# Designing a minibinder against TusC

The target is TusC, a sulfurtransferase complex subunit from Aliidiomarina.

Target sequence: MITFIFSERPNHPTARHGLDMLLMAISLEQDASALYVGDGVWQLVEPVDGLDPLKKVALLNDVFDFENIFTTEASLINAGLSPKHLHLRVPVRVLSALEVDALINQNSRHTIHFGVDPHHLAGSS

Starting binder sequence: DKIREFIRDERLKYLFLNIFARTKDDDEGFKQFIKFLKILKENLKDDPEQKEKFDKHIKIVEEEFGVNFDELFAKYDDEEDEEEDN

Structure prediction before any mutation:
């Protein structure tokens, strides 16, 4: 399984690069997961106004029926977002710290990071 | 099925062309894209149908941008080897 890890704000170029690469992997029928941590959780939220460089996040669900879209409670809390009252672009499953560790260290043959600090994944989860 | 497969193929072509175009001027983004393509290539060794689609779209990008992915894969194969201090 290829696990895509998103940790940058929506306006950072790596956010769009990573989404397009995720869509490419899914289009080639690769077994993939998407984990949004840190500032990456903002990629799951529709912007209030202005341009939306991440409109294609909705395609994960609407076109591809891709369900392996994850975040963490710590990431949502640090962003000031409530998982119960949030209108997200797609359905997202909130993982525990143990589930994140299993995803990365047990279930992923490859991990690819679209962000600044892969060492903070456990702390940012 | 055939109409959906055509749409998926056209979408894949658009993704390949756009990612290359957006990352070619971003050194870190381009390295990351090449690394990602190497992961896909490895994973597709046992999937000849998807490997054929991958190879087709690689060739489309090579023709559009005048590049050679065998050279690009080799260039980024050993990032640490390029740091030889003399």

Every structure and binding outcome here is a computed prediction, untested by experiment.

## The binder's first helix

Do F16Y and D26G tend to improve or spoil binding? In the starting binder, our working design until something beats it, F16 rests on the target's M24, and loop residue D26 grazes the target's H17.

They spoil predicted binding. Y16 still meets M24, while G26 has no lasting contact. A hydroxyl may be unwelcome beside a greasy methionine, though glycine could also loosen the loop.

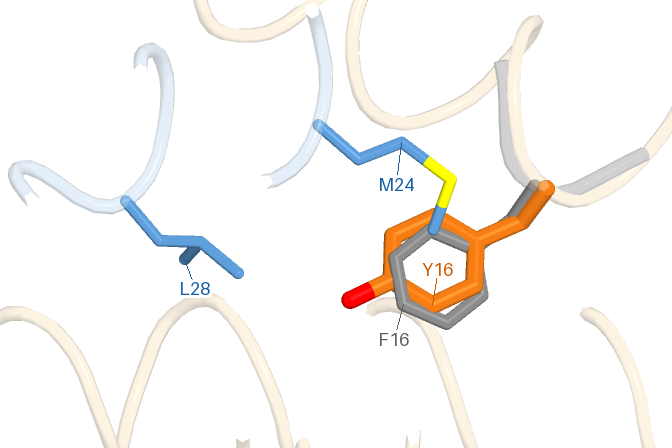
F16Y beside the target's M24 and L28, with the old side chain gray, the new one orange and target residues blue. Here and below, any dashes link polar atoms that lie close in one sampled model; the discussion ignores those that don't recur across predictions.

What is the net effect of L12R, F16Y and D26A? The additional position, L12, lies against the target's M24 and L28.

The model shows a large loss. R12 hydrogen-bonds to the backbone of the target's S27 and keeps L28, but leaves M24. Y16 stays on M24, and A26 makes no stable contact. Putting a charge on this nonpolar patch plausibly adds to the damage.

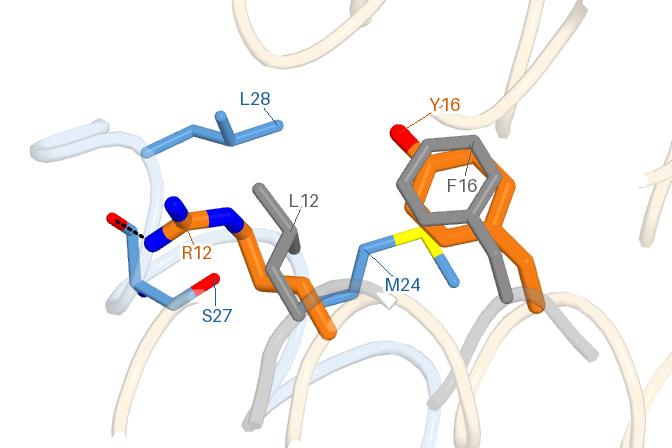
L12R and F16Y with the target's M24, S27 and L28.

## The second helix and the pocket

Do F36A and L44D confer better recognition? F36, on the binder's second helix, sits in a pocket formed by the target's F4, M21, M24, A25 and I112. L44 leans on the target's Q30.

No, predicted recognition worsens. D44 hydrogen-bonds to Q30, but A36 reaches only M21 and I112. Alanine probably leaves too much of the pocket empty, although the new charge may contribute.

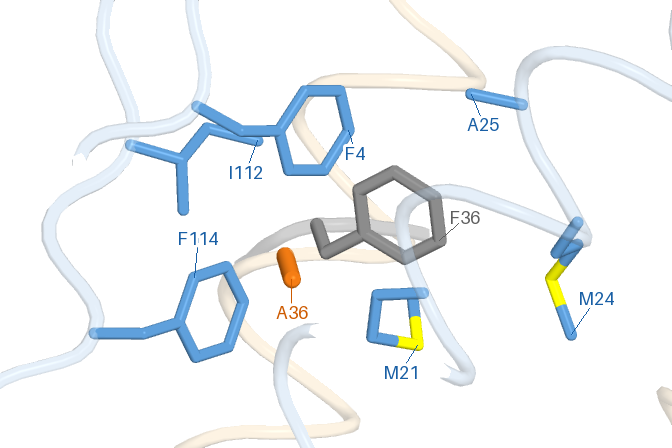
F36A among the target's F4, M21, M24, A25, I112 and F114.

Is it true that F33I and F36V would impair recognition? F33 covers the target's M21 and M24, one turn from F36 in the pocket.

No, modelled recognition stays about level, so the working design stands. I33 keeps M21, and V36 touches the target's F4, M21, I112 and F114. Both lose M24, yet branched nonpolar side chains appear able to stand in for these rings.

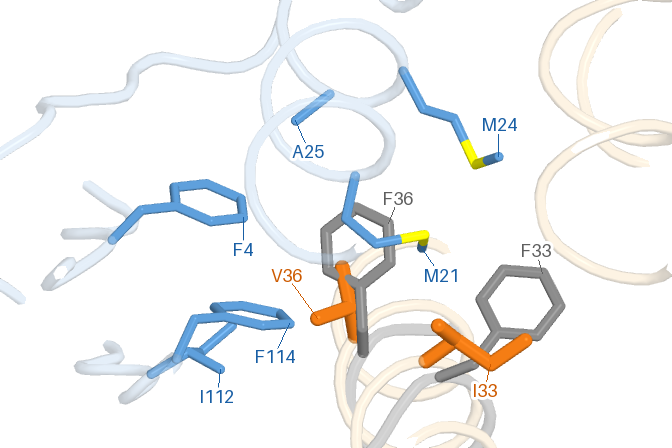
F36V and F33I with the target's F4, M21, M24, A25, I112 and F114.

Do L15A, F36Y and K53E weaken or strengthen the association? Besides the pocket residue, these replace L15, which spans the target's D20, L23 and M24, and third-helix K53, which brushes the target's L28.

They are predicted to weaken it. A15 retains only M24, and E53 remains marginal. Y36 hydrogen-bonds to the backbone of the target's M21 and A25, but that may not repay burying a hydroxyl and trimming the leucine.

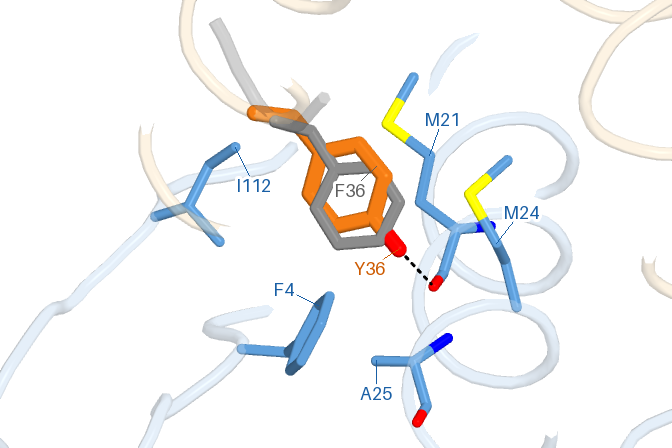
F36Y among the target's F4, M21, M24, A25 and I112.

## Along the target's central helix

If we make L12W and I19M, do we lose affinity? L12 covers the target's M24 and L28, while I19 sits against its D20 and M21.

Yes, predicted affinity falls. Both replacements reach further, W12 adding the target's S27 and a hydrogen bond to the M24 backbone, and M19 adding H17. However, the binder's F36 loses the target's I112 and its L40 loses M24, so the bulk may disturb neighboring packing.

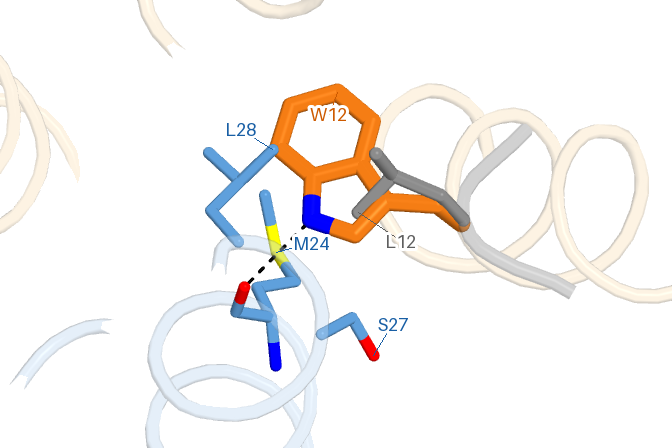
L12W with the target's M24, S27 and L28.

Would R11M, T23Y and K53M help or hurt? R11 lies on the target's F64, T23 touches its H17, and K53 only skims its L28.

They seem to do neither in the model, and are not kept. M11 gives up F64, Y23 adds a hydrogen bond to the backbone of the target's P13, and M53 settles onto L28. Gains and losses may cancel.

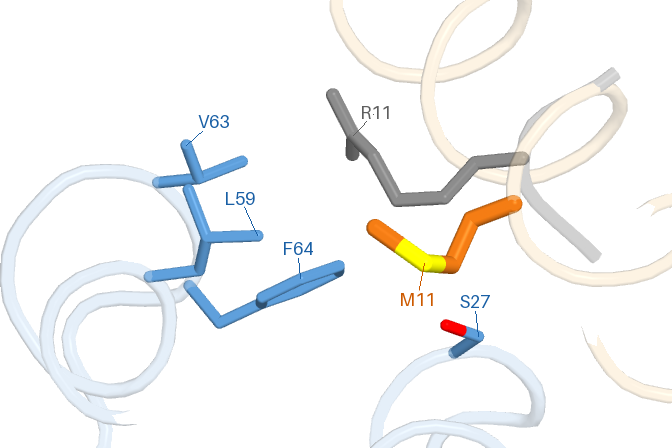
R11M near the target's S27, L59, V63 and F64.

Where do R11V and F54L leave binding overall? R11 contacts the target's F64, and F54, on the third helix, contacts its L28.

The computed result is a net loss. V11 only grazes the target's L23 and S27, while L54 keeps L28. Losing R11's contact with F64 is an incomplete explanation, since the preceding design tolerated that. The shorter side chains may simply cover the surface less well.

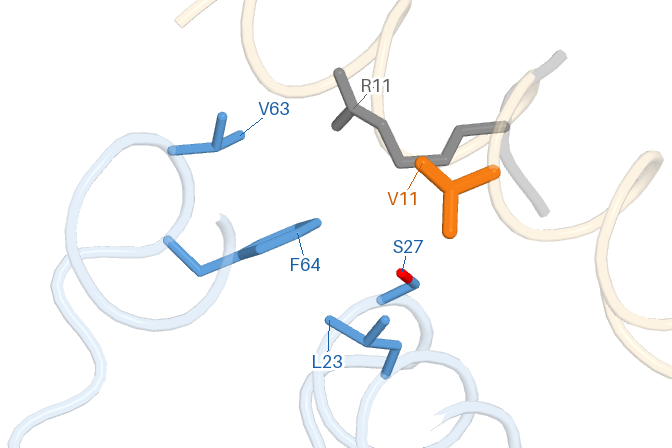
R11V near the target's L23, S27, V63 and F64.

Does recognition improve with L12F, T23I and N43D? L12 rests on the target's M24 and L28, T23 meets its H17, and N43 hydrogen-bonds to its Q30 and H110.

Yes, predicted recognition improves, and all three edits enter the working design. F12 extends onto the target's S27, I23 stays on H17, and D43 keeps the bond to H110. Phenylalanine may add nonpolar coverage without tryptophan's bulk, but the credit cannot be divided among the edits.

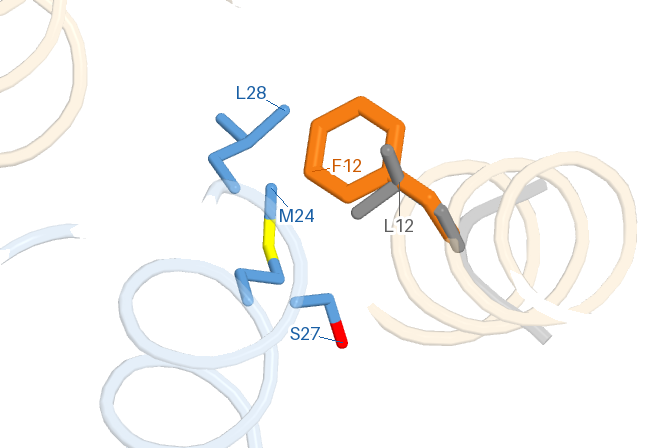
L12F with the target's M24, S27 and L28.

## The flanks of the interface

Suppose someone says K35R and K53I would impair recognition: are they correct? K35 has no consistent partner, and K53 now lies against the target's L28.

No, recognition is predicted to improve, and both edits are carried forward. R35 just brushes the target's T111 and I112. I53 stays on L28, joined by the binder's L44. Isoleucine probably suits that leucine better than lysine does, although methionine here brought no net gain alongside other edits.

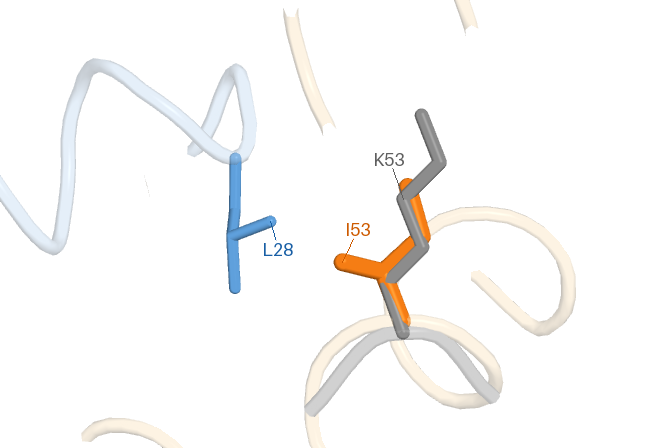
K53I beside the target's L28.

Is the association weaker or stronger with F16Y and E42K? F16 still lies on the target's M24, and E42 is at the fringe of its H110.

It is much weaker in the prediction. Y16 keeps M24, but the binder's F12 loses it, and K42 finds no regular partner. Every design containing F16Y has fared worse, which casts suspicion on the hydroxyl, though it never appears alone.

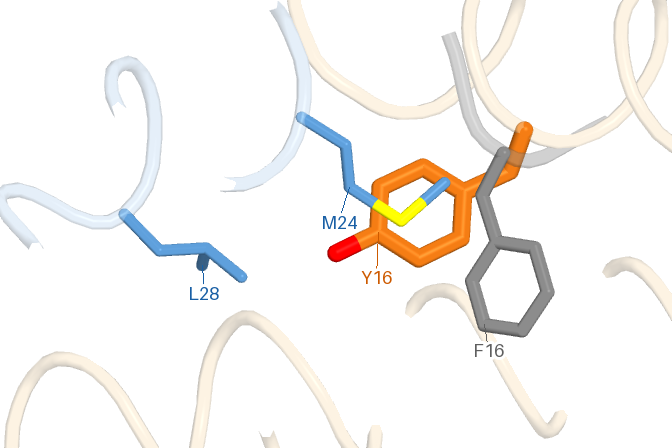
F16Y beside the target's M24 and L28.

Do R8H, Q32V and L37I cost affinity? R8 now forms a salt bridge with the target's E29. Q32 lies across the target's I112 and F114 and hydrogen-bonds to its H113 backbone, while L37 grazes its M24.

Yes, expected affinity drops. H8 has no persistent contact, V32 touches the target's M21 and F114, and I37 stays peripheral. Losing the salt bridge and the backbone bond is a likely cause.

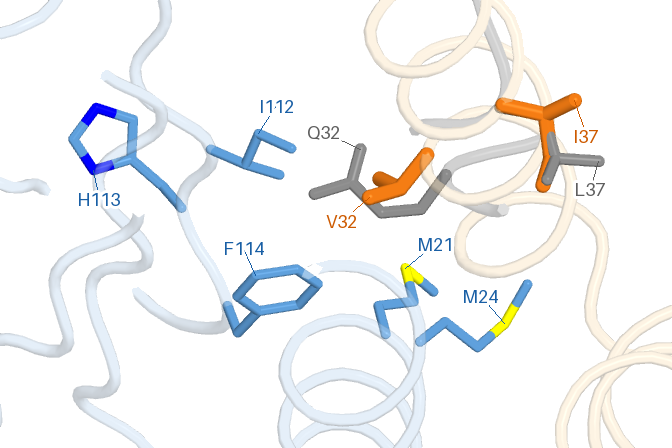
Q32V and L37I with the target's M21, M24, I112, H113 and F114.

## The nonpolar center and its polar border

Do L15A and F16R tend to help binding or harm it? L15 covers the target's L23 and M24, with F16 also on M24.

They harm predicted binding severely. A15 hardly reaches M24, and R16 on the binder makes no sustained contact. Together they strip nonpolar cover from the methionine, which probably explains much of the loss.

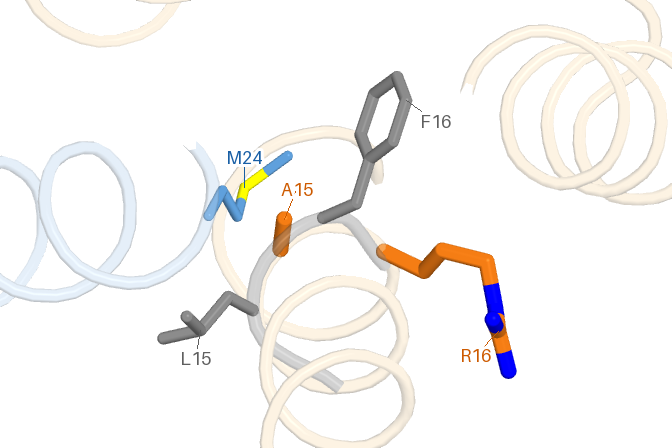
L15A and F16R by the target's M24, with the old binder laid onto the new pose.

What do F33I, F36H and L44I do on balance? F33 touches the target's M21 and M24, F36 fills the pocket, and L44 meets the target's L28 and Q30.

They bring a large predicted loss. The binder's placement becomes too uncertain to read contacts from. Since F33I was tolerated alongside F36V, a polar histidine in the greasy pocket is a reasonable suspect, though L44I cannot be excluded.

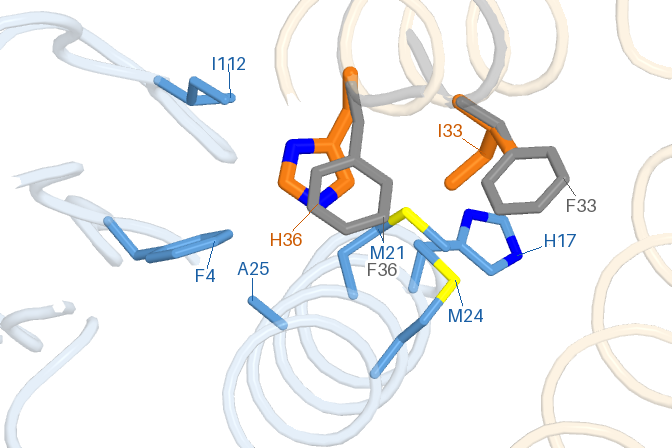
F36H and F33I with the target's F4, H17, M21, M24, A25 and I112.

Do R8M and F36Y give better recognition? R8 pairs with the target's E29, and F36 contacts its F4, M21, M24 and A25.

No, modelled recognition is far worse. The binder shifts, with M8 lying on the target's S27 and L28 and Y36 hydrogen-bonding to its Q30. The binder's Q32 also loses its backbone bond. Accommodating the hydroxyl while giving up the salt bridge may pull the interface out of register.

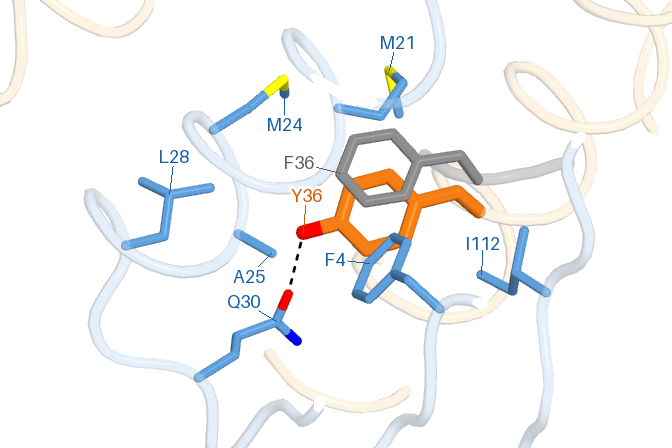
F36Y among the target's F4, M21, M24, A25, L28, Q30 and I112.

True or false: L15R, F36Y and D47Q would impair recognition? L15 rests on the target's L23 and M24, F36 occupies the pocket, and loop residue D47 hydrogen-bonds to the target's Q30.

True, according to the prediction. R15 and Q47 keep those partners, and Y36 again bonds to the backbone of the target's M21 and A25. The likely cost is bringing a charge and a hydroxyl into nonpolar surroundings.

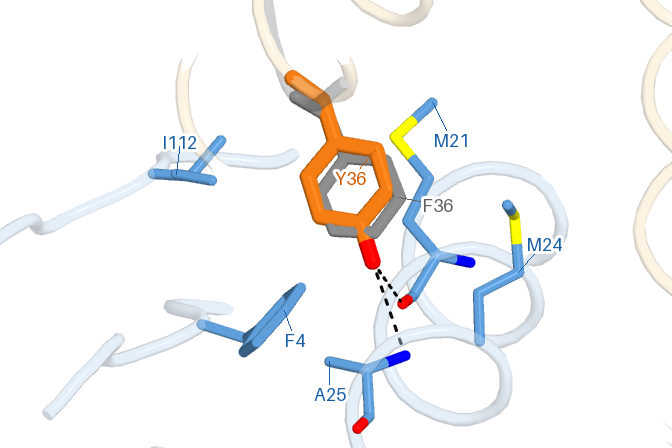
F36Y among the target's F4, M21, M24, A25 and I112.

Do R8N, Q32N and Q50R loosen or tighten the association? R8 bridges to the target's E29, Q32 contacts its I112, H113 and F114, and third-helix Q50 touches its L28.

They loosen the computed association. N8 hydrogen-bonds to E29, and R50 takes over the salt bridge. N32 keeps the H113 backbone bond but loses F114, while the binder's D47 lets go of the target's Q30. Preserving a bond type is apparently not enough when the surrounding contacts slip.

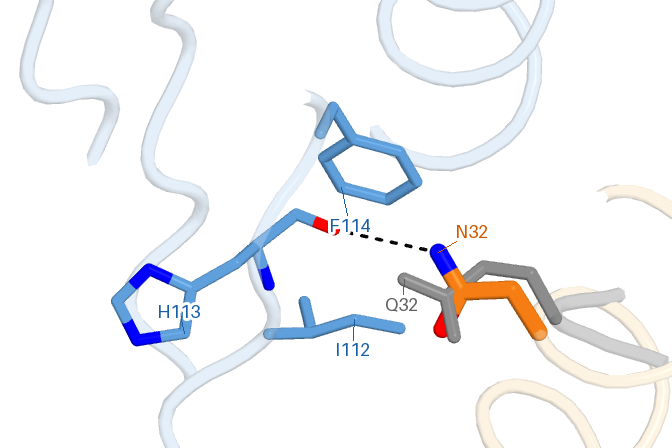
Q32N beside the target's I112, H113 and F114.

## What TusC wants from a binder

The best design carries L12F, T23I, K35R, N43D and K53I. Its interface is confidently modelled, and it is predicted to bind better than the start.

Final binder sequence: DKIREFIRDERFKYLFLNIFARIKDDDEGFKQFIRFLKILKEDLKDDPEQKEIFDKHIKIVEEEFGVNFDELFAKYDDEEDEEEDN

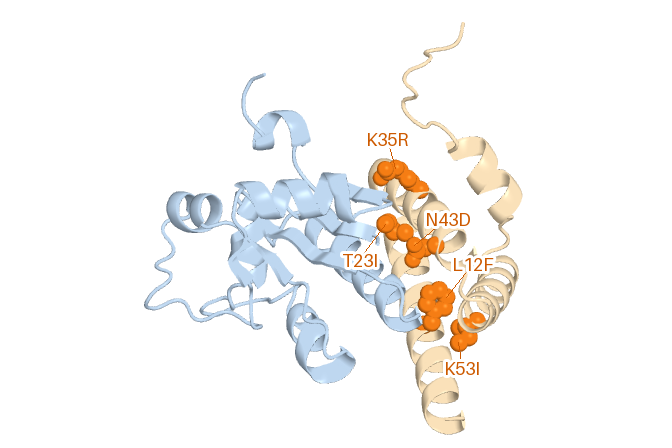
The final complex, with the target pale blue, the binder pale orange and side chains that differ from the start as orange spheres.

The predictions favor close nonpolar cover over the target's M21, M24 and L28, though every edit was judged in combination. On the binder, that means phenylalanine at 12 and 16, leucine at 15, and I53 and F54 against L28. F33 and the pocket residue F36 complete the center, with isoleucine and valine tolerated as a pair.

Around the border, they favor the binder's R8 pairing with the target's E29, Q32 reaching the H113 backbone and F114, and D47 bonding to Q30.

They argue against arginine at binder positions 12, 15 and 16, tyrosine at 16 or 36, histidine at 36, and alanine at 15 or 36. Tryptophan at 12 may be too large. Extra hydrogen bonds in the center repeatedly accompany weaker predicted binding, so polar groups appear best kept to the edge.